# Fitting an antibody to the helices of GpW

A helix offers a binder little to hold. On the bacterial protein GpW, the site we are looking at is mostly helical, and its leucines and valine sit among glutamates and lysines. How does an antibody cover the greasy side chains without stranding the charged ones away from water?

Here is the target: MTETLLELETRLVQAKEARHRLLTGTQEVTVSLHGYGSTTYTAANVDGLEKYIHELKTEIAKRTGTARRGIIRTSF

And here is the starting antibody Fv, heavy and light variable domains: VH: QVQLVQSGAEVKKPGASVKVSCKASGYIFTIYFINWVRQATGQGLEWMGGMLPDAGIVGYAQKFQGRVTMTTNTAISTAYMELSSLRSEDTAVYYCVRMNLLPLSRGPDSYLDPWGQGTLVTVSS VL: QSVLTQPPSASGTPGQRVTISCSGSSSNIGRYDVSWYQQLPGTAPKLLIYSKNKRASGVPDRFSGSKSGTSASLAIGGLQSEDEADYYCAAPDISTNARYVFGGGTRLTVL

Folding the sequences together gives this model.
């Protein structure tokens, strides 16, 4: 609750980078999670990282008043 | 080599719209915010907004709210800024720039690098 | 009127040390670190300093930055003719959802 928007955005970028590394062959990545300490992810528990990314996006949308779908499309 | 390459100069009439493109290369497009900054002739830099590709996260400066739309096409690593209802005071060079967010271990921190080469938009009758 | 206040101009002779100030508030420089950008005539801005005092890659060590309270400073030692440019400070601003605010720019002339 006390994290600023910049802190939340930073965590989101770090989590997305960690997900990218796992999806492209890195065996494990360690991510600092606000309120959860540090967590090491592998392919076996990557669903936890996906959930965290979703939670971050949701909180950012609440803070910016953009809690709509948040879908940005360039083509269909 | 990390690069942002923008579309060419535009000349528009008042009331029209312009869409500037910014093609990124040399880095993972979807894990960095892209910002748009403009500079009128002889004036300073003005932040317009920024977005995180493929994430539904976008923020606009209040001054441009309602007139600006920032989008991406991640398949071609390209960001777009569209400004509508153009006025003569919108004549400026428009830059895209990558925002770098540093790890929180030293507190929140960011900087802007690299910058695109700029796109001159001239609004005149 | 820019949110961060810089002197509109500065000057020096080759070899001198010049400083450029940047004055902000508790919502920006007082909370976040500053970055500095050099803009040569007719070109895009280029990152010089980030995290208040760290030089970007390829930036000579005669460029340095500092921050105190709600103010920041860019120092250029051993001034050279190629340093003639516009210099901008920037920082995130919490009052605007952590978006960037810029100084008005300082035009440095090398005499």
């Amino acid at each position: 609750m006390t994290e600023t928007l910049l802190e939340l955005e930073t965590r989101l970028v770090q989590a997305k980078e960690a997900r990218h590394r796992l999806l492209t062959g890195t065996q494990e990545v360690t991510v600092s999670l606000h309120g959860y300490g540090s967590t090491t992810y592998t392919a076996a528990n990557v669903d936890g990282l996906e959930k965290y990314i979703h939670e971050l996006k949701t909180e950012i949308a609440k803070r910016t008043g953009t809690a709509r779908r948040g879908i940005i499309r360039t083509s269909f | 080599q990390v690069q942002l390459v923008q579309s060419g100069a535009e000349v528009k009439k008042p009331g029209a719209s312009v869409k500037v493109s910014c093609k990124a290369s040399g880095y993972i497009f979807t894990i960095y915010f892209i910002n748009w900054v403009r500079q009128a002739t002889g004036q300073g830099l003005e932040w317009m907004g920024g977005m995180l590709p493929d994430a539904g996260i976008v923020g606009y400066a209040q001054k441009f709210q309602g007139r600006v739309t920032m989008t991406t096409n991640t398949a071609i690593s390209t960001a777009y800024m569209e400004l509508s209802s153009l006025r003569s005071e919108d004549t400026a060079v428009y830059y895209c720039v990558r925002m770098n967010l540093l790890p929180l271990s030293r507190g929140p921190d960011s900087y802007l690098d690299p910058w695109g080469q700029g796109t001159l938009v001239t609004v005149s009758s | 009127q820019s949110v961060l206040t810089q002197p509109p101009s500065a000057s020096g002779t080759p070899g001198q040390r010049v400083t450029i100030s940047c004055s902000g508030s508790s919502s920006n420089i007082g909370r976040y670190d500053v970055s500095w950008y050099q803009q040569l005539p007719g070109t895009a801005p280029k990152l010089l300093i980030y995290s208040k005092n760290k030089r970007a890659s390829g930036v000579p060590d005669r460029f340095s930055g500092s921050k105190s309270g709600t103010s920041a400073s860019l120092a250029i030692g051993g001034l050279q003719s190629e340093d003639e440019a516009d210099y901008y400070c920037a920082a995130p601003d919490i009052s605007t959802n952590a978006r960037y605010v810029f100084g008005g720019g300082t035009r440095l002339t090398v005499l």

Every structure you will meet is a prediction, and every effect on binding is a computer's judgment of that structure, never a measurement. Numbering runs sequentially along each chain, with no antibody scheme. Binder residues are labelled heavy or light, and unlabelled residues belong to GpW. Each step is built on the best design so far, the current lead, and compared with it.

## The heavy loops along the first helix

We begin in CDR-H3 with heavy L101R/P108D. Heavy Leu101 rests against Glu9, Thr10 and Val13, and heavy Pro108 against Leu6 and Glu7. Carrying these swaps, the antibody is predicted to be a weaker binder than the current lead. The model cannot place it reliably. Both swaps put charge against nonpolar surface, and the aspartate may also repel Glu7, but we cannot separate their effects.

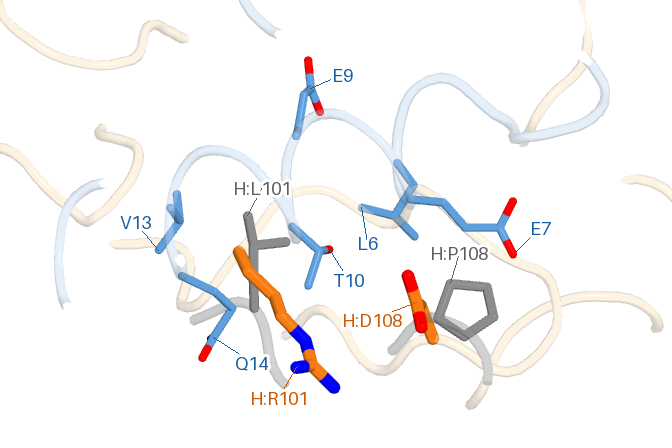
Heavy L101R/P108D is overlaid on the earlier pose near Leu6, Glu7, Glu9 and Val13, with old side chains gray, new ones orange and target residues blue. These views use one predicted model apiece and draw its polar contacts as dashes; the text follows the consensus of the predictions, so the two can differ.

Next comes heavy I31F/L101S/L104R. In CDR-H1, heavy Ile31 lies along Lys16 and Glu17. Heavy Leu101 covers Glu9, Thr10 and Val13, while heavy Leu104 meets Glu7, Thr10 and Arg11. If these swaps go in, the predicted verdict for binding is impairment. No trustworthy complex emerges. Serine may leave Val13 exposed, and arginine may repel Arg11, though the bulkier phenylalanine could also contribute.

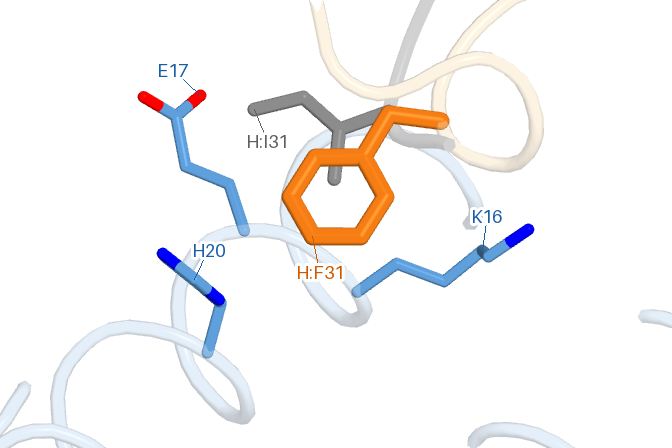
Heavy I31F is shown with Lys16, Glu17 and His20.

Now take heavy F33L/L101F/L104P, which changes the same two leucines along with heavy Phe33, a ring against Glu9 and Val13. The affinity forecast shows no real departure from the current lead. The pose shifts. Heavy Phe101 adds Leu6 to its predecessor's contacts, but heavy Leu33 and heavy Pro104 only graze the target. Heavy Tyr32 picks up Val13 and Glu17, heavy Asp54 pairs with Lys16, and heavy Leu52 leaves Val13 and Lys16. Gains and losses plausibly cancel, and we keep the starting design.

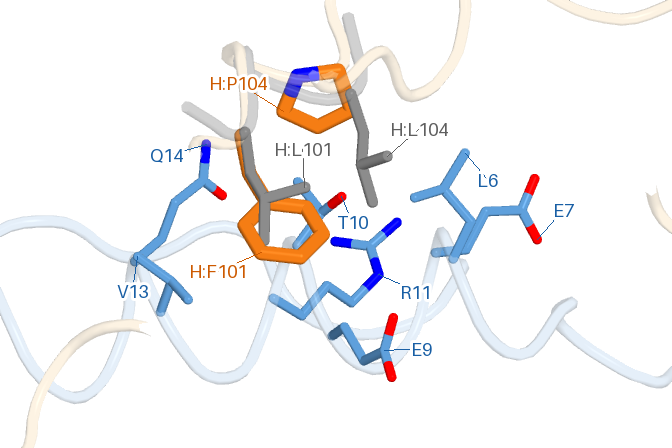
Heavy L101F/L104P is shown with Leu6, Glu9, Thr10, Val13 and Gln14.

What about heavy L104Y alone, replacing the leucine over Glu7, Thr10 and Arg11? With it in place, predicted binding stays about level. The tyrosine finds no lasting partner. Heavy Asp54 gains a salt bridge to Lys16, while heavy Leu52 loses Val13. Either the leucine's contacts are worth little or the salt bridge compensates, and the swap is not kept.

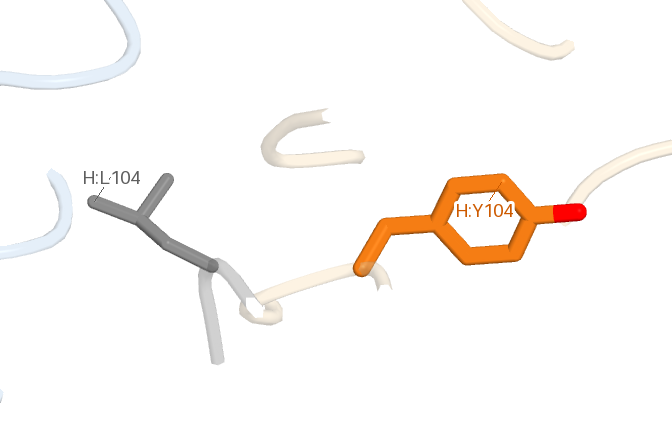
Heavy L104Y is shown with the old binder overlaid on the new pose and no target residue near enough to draw.

## The edges of the site

Our next step is heavy T30S/I57R/L102E. Heavy Thr30 brushes Lys16, heavy Leu102 brushes Thr10, and heavy Ile57, in CDR-H2, leans on Ile60. With this trio, the antibody is predicted to bind less well than the current lead. Its placement becomes uncertain. Arginine may be a poor neighbor for Ile60, and glutamate may be unwelcome near an acidic stretch of helix, but neither is tested alone.

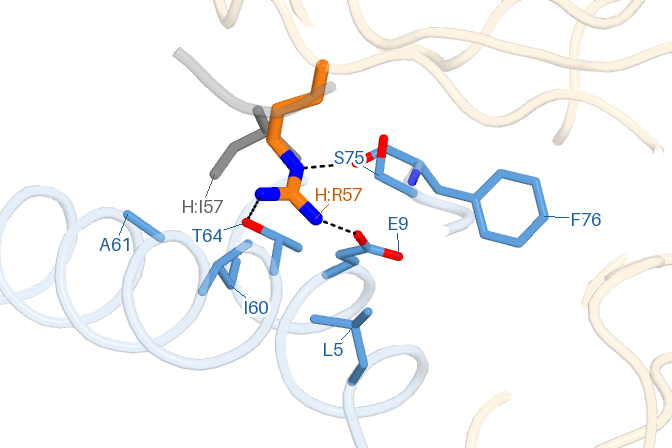
Heavy I57R is shown with Leu5, Glu9, Ile60 and Thr64.

Heavy P103G changes a CDR-H3 proline that has no consistent contact with GpW. Introduce it, and the computed verdict is essentially no change. The glycine skims Thr10 and Gln14, heavy Ile57 reaches Lys57, and heavy Leu52 loses Val13. The loop apparently tolerates extra flexibility here without profiting from it, so the proline stays.

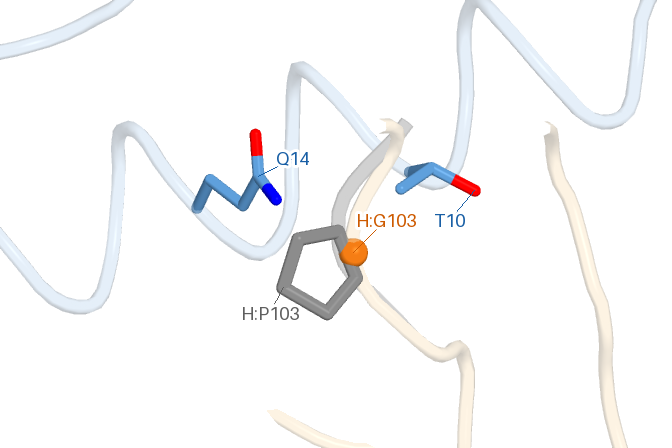
Heavy P103G is shown with Thr10 and Gln14.

We now change both chains, with heavy I57H and light Y32D/I94Y. The old residues contact Ile60, Leu6 and Thr4, respectively. Expected affinity declines from the current lead, and the model settles on no dependable arrangement. Replacing the ring beside Leu6 with a carboxylate is a plausible cost, although the other swaps may share the blame.

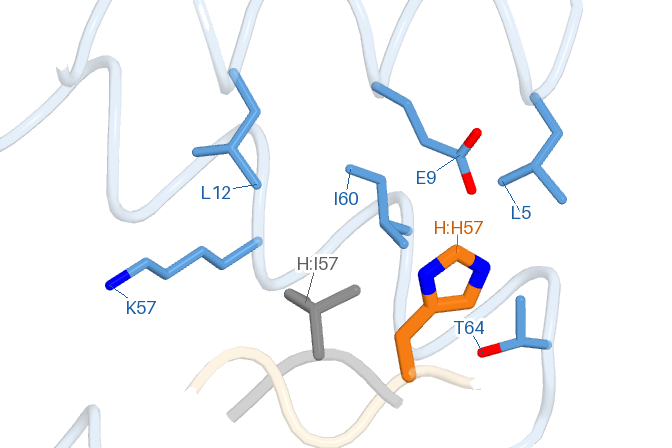
Heavy I57H is shown with Leu12, Lys57, Ile60 and Thr64.

## Around Lys16 and the second helix

Consider heavy L52Q/A55I, both in CDR-H2. Heavy Leu52 sits against Leu12, Val13 and Lys16, while heavy Ala55 only just reaches Lys16 and Lys57. With the pair in place, predicted binding rises, and this becomes the current lead.

The pose shifts. Heavy Gln52 hydrogen-bonds to Lys16, and heavy Ile55 nestles against Lys57, Ile60 and Ala61, while heavy Ile57 gives up Ile60. Heavy Ile31 and heavy Tyr32 gain Val13, and the tyrosine hydrogen-bonds to Glu17. The likely logic is a polar partner for the lysine and more hydrocarbon against the second helix, with credit belonging to the pair.

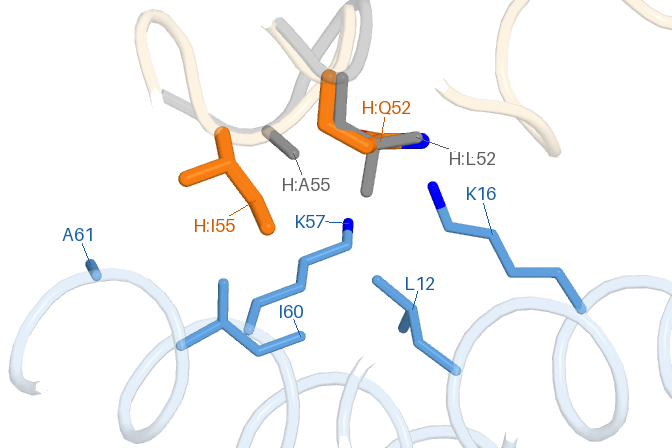
Heavy L52Q/A55I is shown with Leu12, Lys16, Lys57, Ile60 and Ala61, the old binder overlaid on the new pose.

Heavy I31Q replaces the isoleucine that now spans Val13, Lys16 and Glu17. Carrying it, the antibody is expected to be a far weaker binder than the current lead. No convincing pose remains. Charged neighbors might seem to invite an amide, but lysine and glutamate have hydrocarbon stems. A compact, branched side chain probably fits those stems and Val13 much better than flexible, polar glutamine.

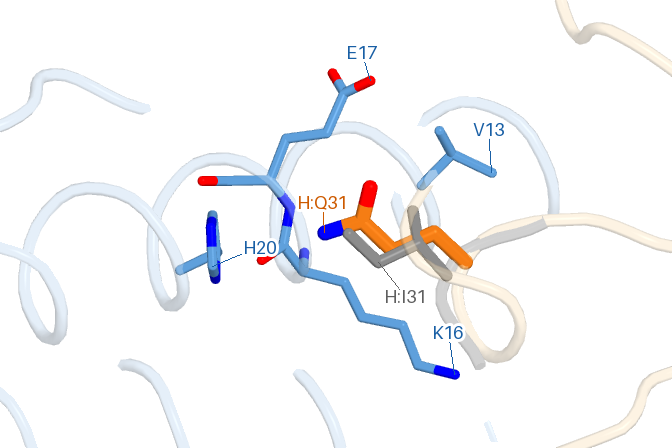
Heavy I31Q is overlaid on the earlier pose beside Val13, Lys16, Glu17 and His20.

Then we have heavy I28L/T30E/I55Y. Heavy Ile28 touches His20, heavy Thr30 makes a backbone hydrogen bond with Lys16, and heavy Ile55 covers Lys57, Ile60 and Ala61. If these enter together, the modelled verdict is impaired binding. The complex is too uncertain to read. Tyrosine may be too large for the isoleucine's niche, but that is only one candidate among the three.

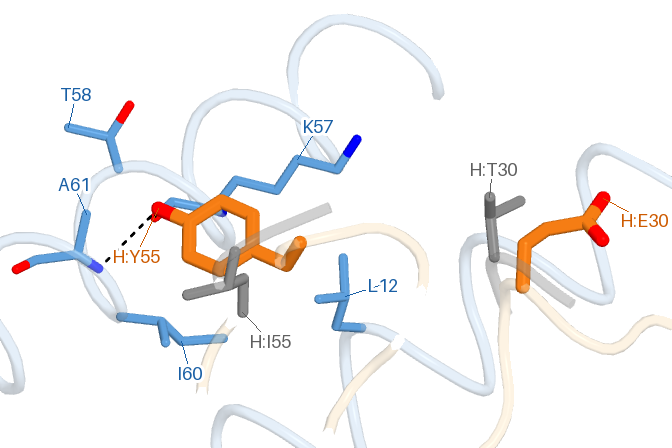
Heavy T30E/I55Y is shown with Leu12, Lys57, Ile60 and Ala61.

Heavy I28S/Y32R/F33L stays within CDR-H1. The isoleucine meets His20, the tyrosine Val13 and Glu17, and the phenylalanine Glu9 and Val13. Here the affinity prediction is a decline from the current lead. Heavy Arg32 keeps Val13 and forms a salt bridge with Glu17, but heavy Ser28 loses His20 and heavy Leu33 scarcely reaches its partners. Heavy Ile31 trades Val13 for His20, and CDR-H2 loosens against Lys57 and Ile60. The new ion pair seemingly cannot repay the lost packing.

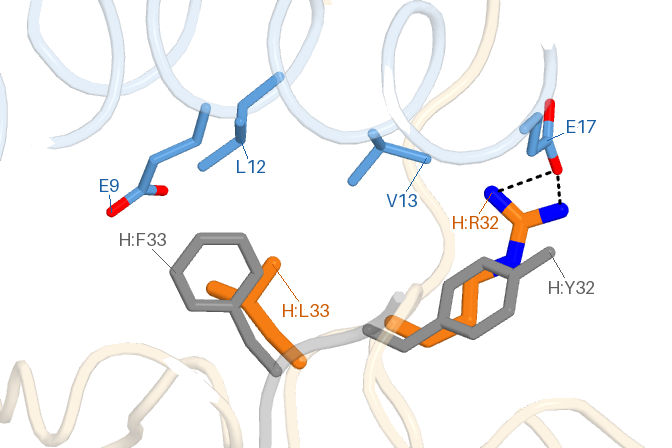
Heavy Y32R/F33L is shown with Glu9, Leu12, Val13 and Glu17.

## The surface around Glu9 and its neighbors

We return to heavy L101F, this time alone. In the current lead, the leucine contacts Leu6, Glu9, Thr10 and Val13. With the swap in place, computed binding rises, and we carry it forward. The ring touches the same residues, while heavy Phe33 and heavy Gln52 both gain Leu12. A broader nonpolar face probably fills this stretch better and helps seat its neighbors. Its two companion swaps in the earlier combination, or the different background, may have hidden that benefit.

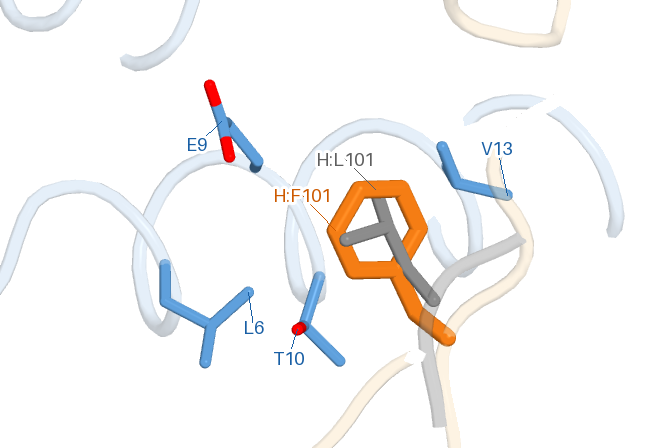
Heavy L101F is shown with Leu6, Glu9, Thr10 and Val13.

Heavy I57T/D109E alters two marginal contacts, the isoleucine's with Thr64 and Thr66 and the aspartate's with Leu6. So changed, the antibody is modelled as a weaker binder than the current lead. Heavy Thr57 retains the faint contacts, heavy Glu109 has no stable partner, and heavy Phe33 loses Leu12. That last loss may matter, but the contacts do not explain how it arises.

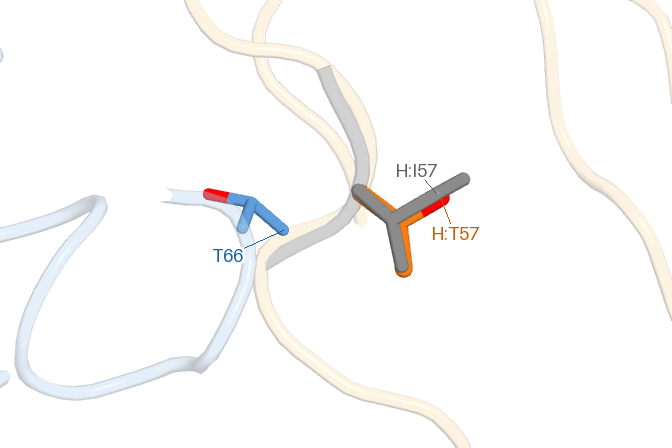
Heavy I57T is shown with Thr66.

Over in CDR-L3, we try light A98L/R99Y. Light Ala98 fits against Leu6, and light Arg99 forms a salt bridge with Glu9. Make both swaps, and the predicted verdict is severe impairment. The pose shifts and light Leu98 loses hold of the target. Light Tyr99 lies against Glu9 and hydrogen-bonds to it, but the charge pairing is gone. Heavy Phe33 and heavy Gln52 lose Leu12, and the phenylalanine also loses Val13. Extra bulk, lost charge or both may be unseating the heavy chain.

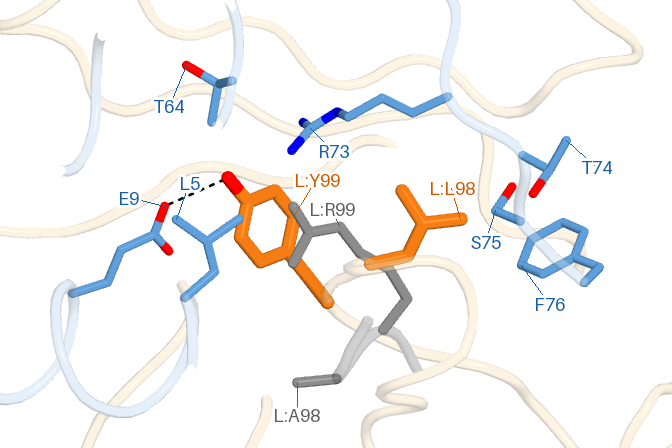
Light A98L/R99Y is shown with Leu5, Glu9, Thr64 and Arg73 through Phe76.

Now comes heavy D54G/L102Y. Heavy Asp54 makes salt bridges with both Lys16 and Lys57, while heavy Leu102 lightly contacts Thr10 and Gln14. Predicted affinity drops steeply from the current lead, and no credible complex forms. Removing a carboxylate that links both helices is the likelier cause, though the added ring could also interfere.

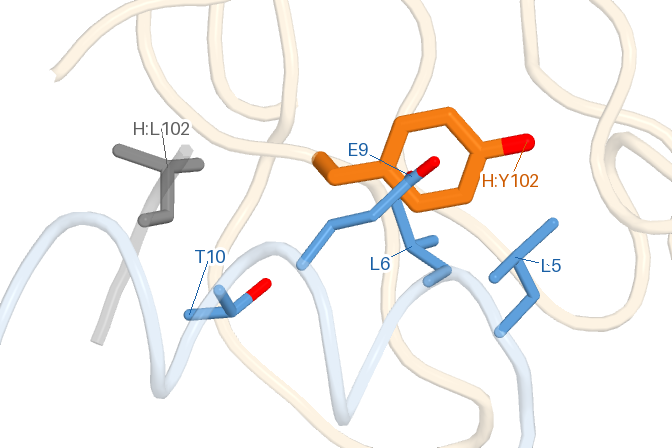
Heavy L102Y is overlaid on the earlier pose near Leu5, Leu6, Glu9 and Thr10.

Heavy F33W enlarges the ring that sits against Glu9, Leu12 and Val13. With tryptophan in place, modelled binding falls. The indole keeps Glu9 and reaches Ile60, but gives up Leu12 and Val13. Since leucine makes only faint contact from here, phenylalanine looks like the size that fits.

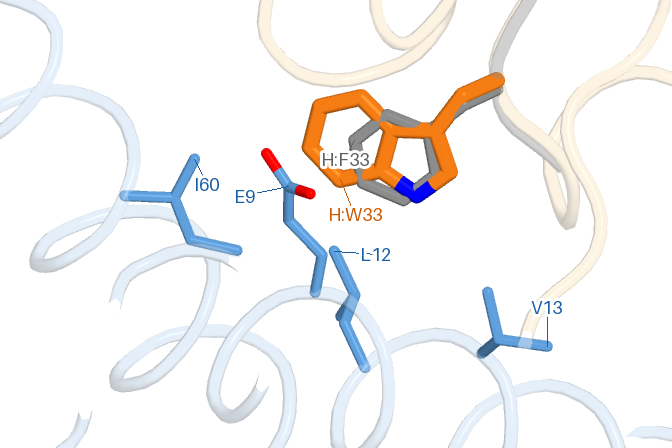
Heavy F33W is shown with Glu9, Leu12, Val13 and Ile60.

Take heavy I57V/M99R/L102I. All three old residues make only glancing contact: the isoleucine with Thr64 and Thr66, the methionine with Leu6 and Glu9, and the leucine with Thr10 and Gln14. Carrying these swaps, the antibody is predicted to be a stronger binder than the current lead, and we keep them. The new contacts are just as faint, with heavy Val57 near Thr64, heavy Arg99 near Leu6 and Glu9, and heavy Ile102 near Thr10. Arginine may complement Glu9's charge, but no salt bridge appears, and the contacts leave the gain unexplained.

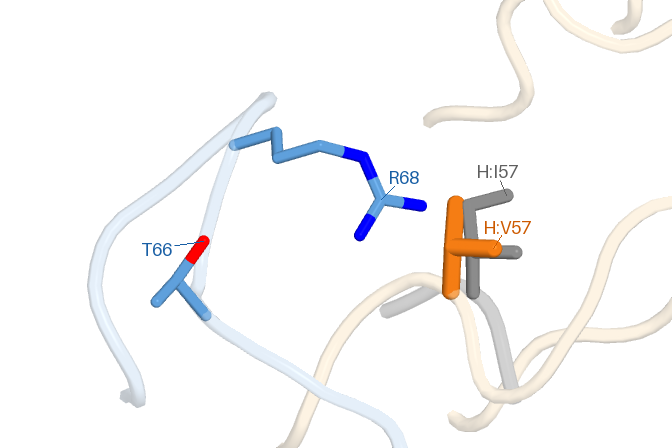
Heavy I57V is shown with Thr66 and Arg68.

## The whole interface

The best design carries heavy L52Q/A55I/I57V/M99R/L101F/L102I and an unchanged light chain. Its interface is confidently modelled, and it is predicted to bind far better than the starting antibody.

Here is its sequence: VH: QVQLVQSGAEVKKPGASVKVSCKASGYIFTIYFINWVRQATGQGLEWMGGMQPDIGVVGYAQKFQGRVTMTTNTAISTAYMELSSLRSEDTAVYYCVRRNFIPLSRGPDSYLDPWGQGTLVTVSS VL: QSVLTQPPSASGTPGQRVTISCSGSSSNIGRYDVSWYQQLPGTAPKLLIYSKNKRASGVPDRFSGSKSGTSASLAIGGLQSEDEADYYCAAPDISTNARYVFGGGTRLTVL

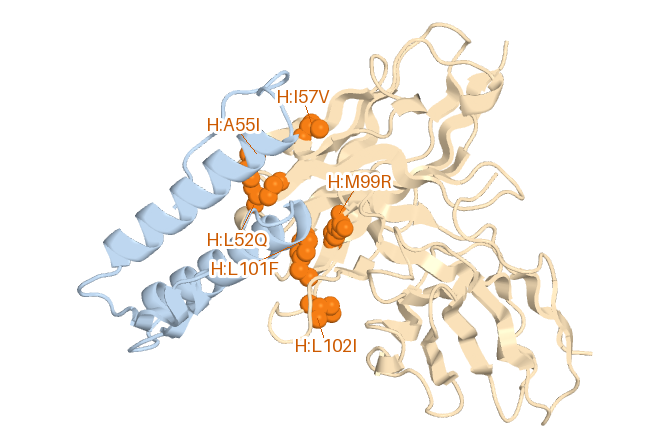
The final complex is shown with GpW pale blue, the antibody pale orange and side chains that differ from the start as orange spheres.

So what does GpW want? The predictions favor fitted, nonpolar cover along the first helix: phenylalanine at heavy 101 over Leu6, Glu9, Thr10 and Val13, phenylalanine at heavy 33 against Leu12 and Val13, and isoleucine at heavy 31 along Lys16 and Glu17. Single swaps support each of these choices.

On evidence from combined swaps, they also favor isoleucine at heavy 55 against Ile60 and Ala61, glutamine at heavy 52, and aspartate at heavy 54 between the two lysines. Heavy Tyr32 supplies a hydrogen bond to Glu17. Light Ala98 and light Arg99 are best kept together, although the arginine's salt bridge is not among the final model's main contacts. Heavy 103 and 104 look more forgiving.

The predictions argue against glutamine at heavy 31, tryptophan at heavy 33 and, less directly, charged or small polar side chains over Leu6 and Val13. They favor pairing this target's charges while keeping the packing around them intact.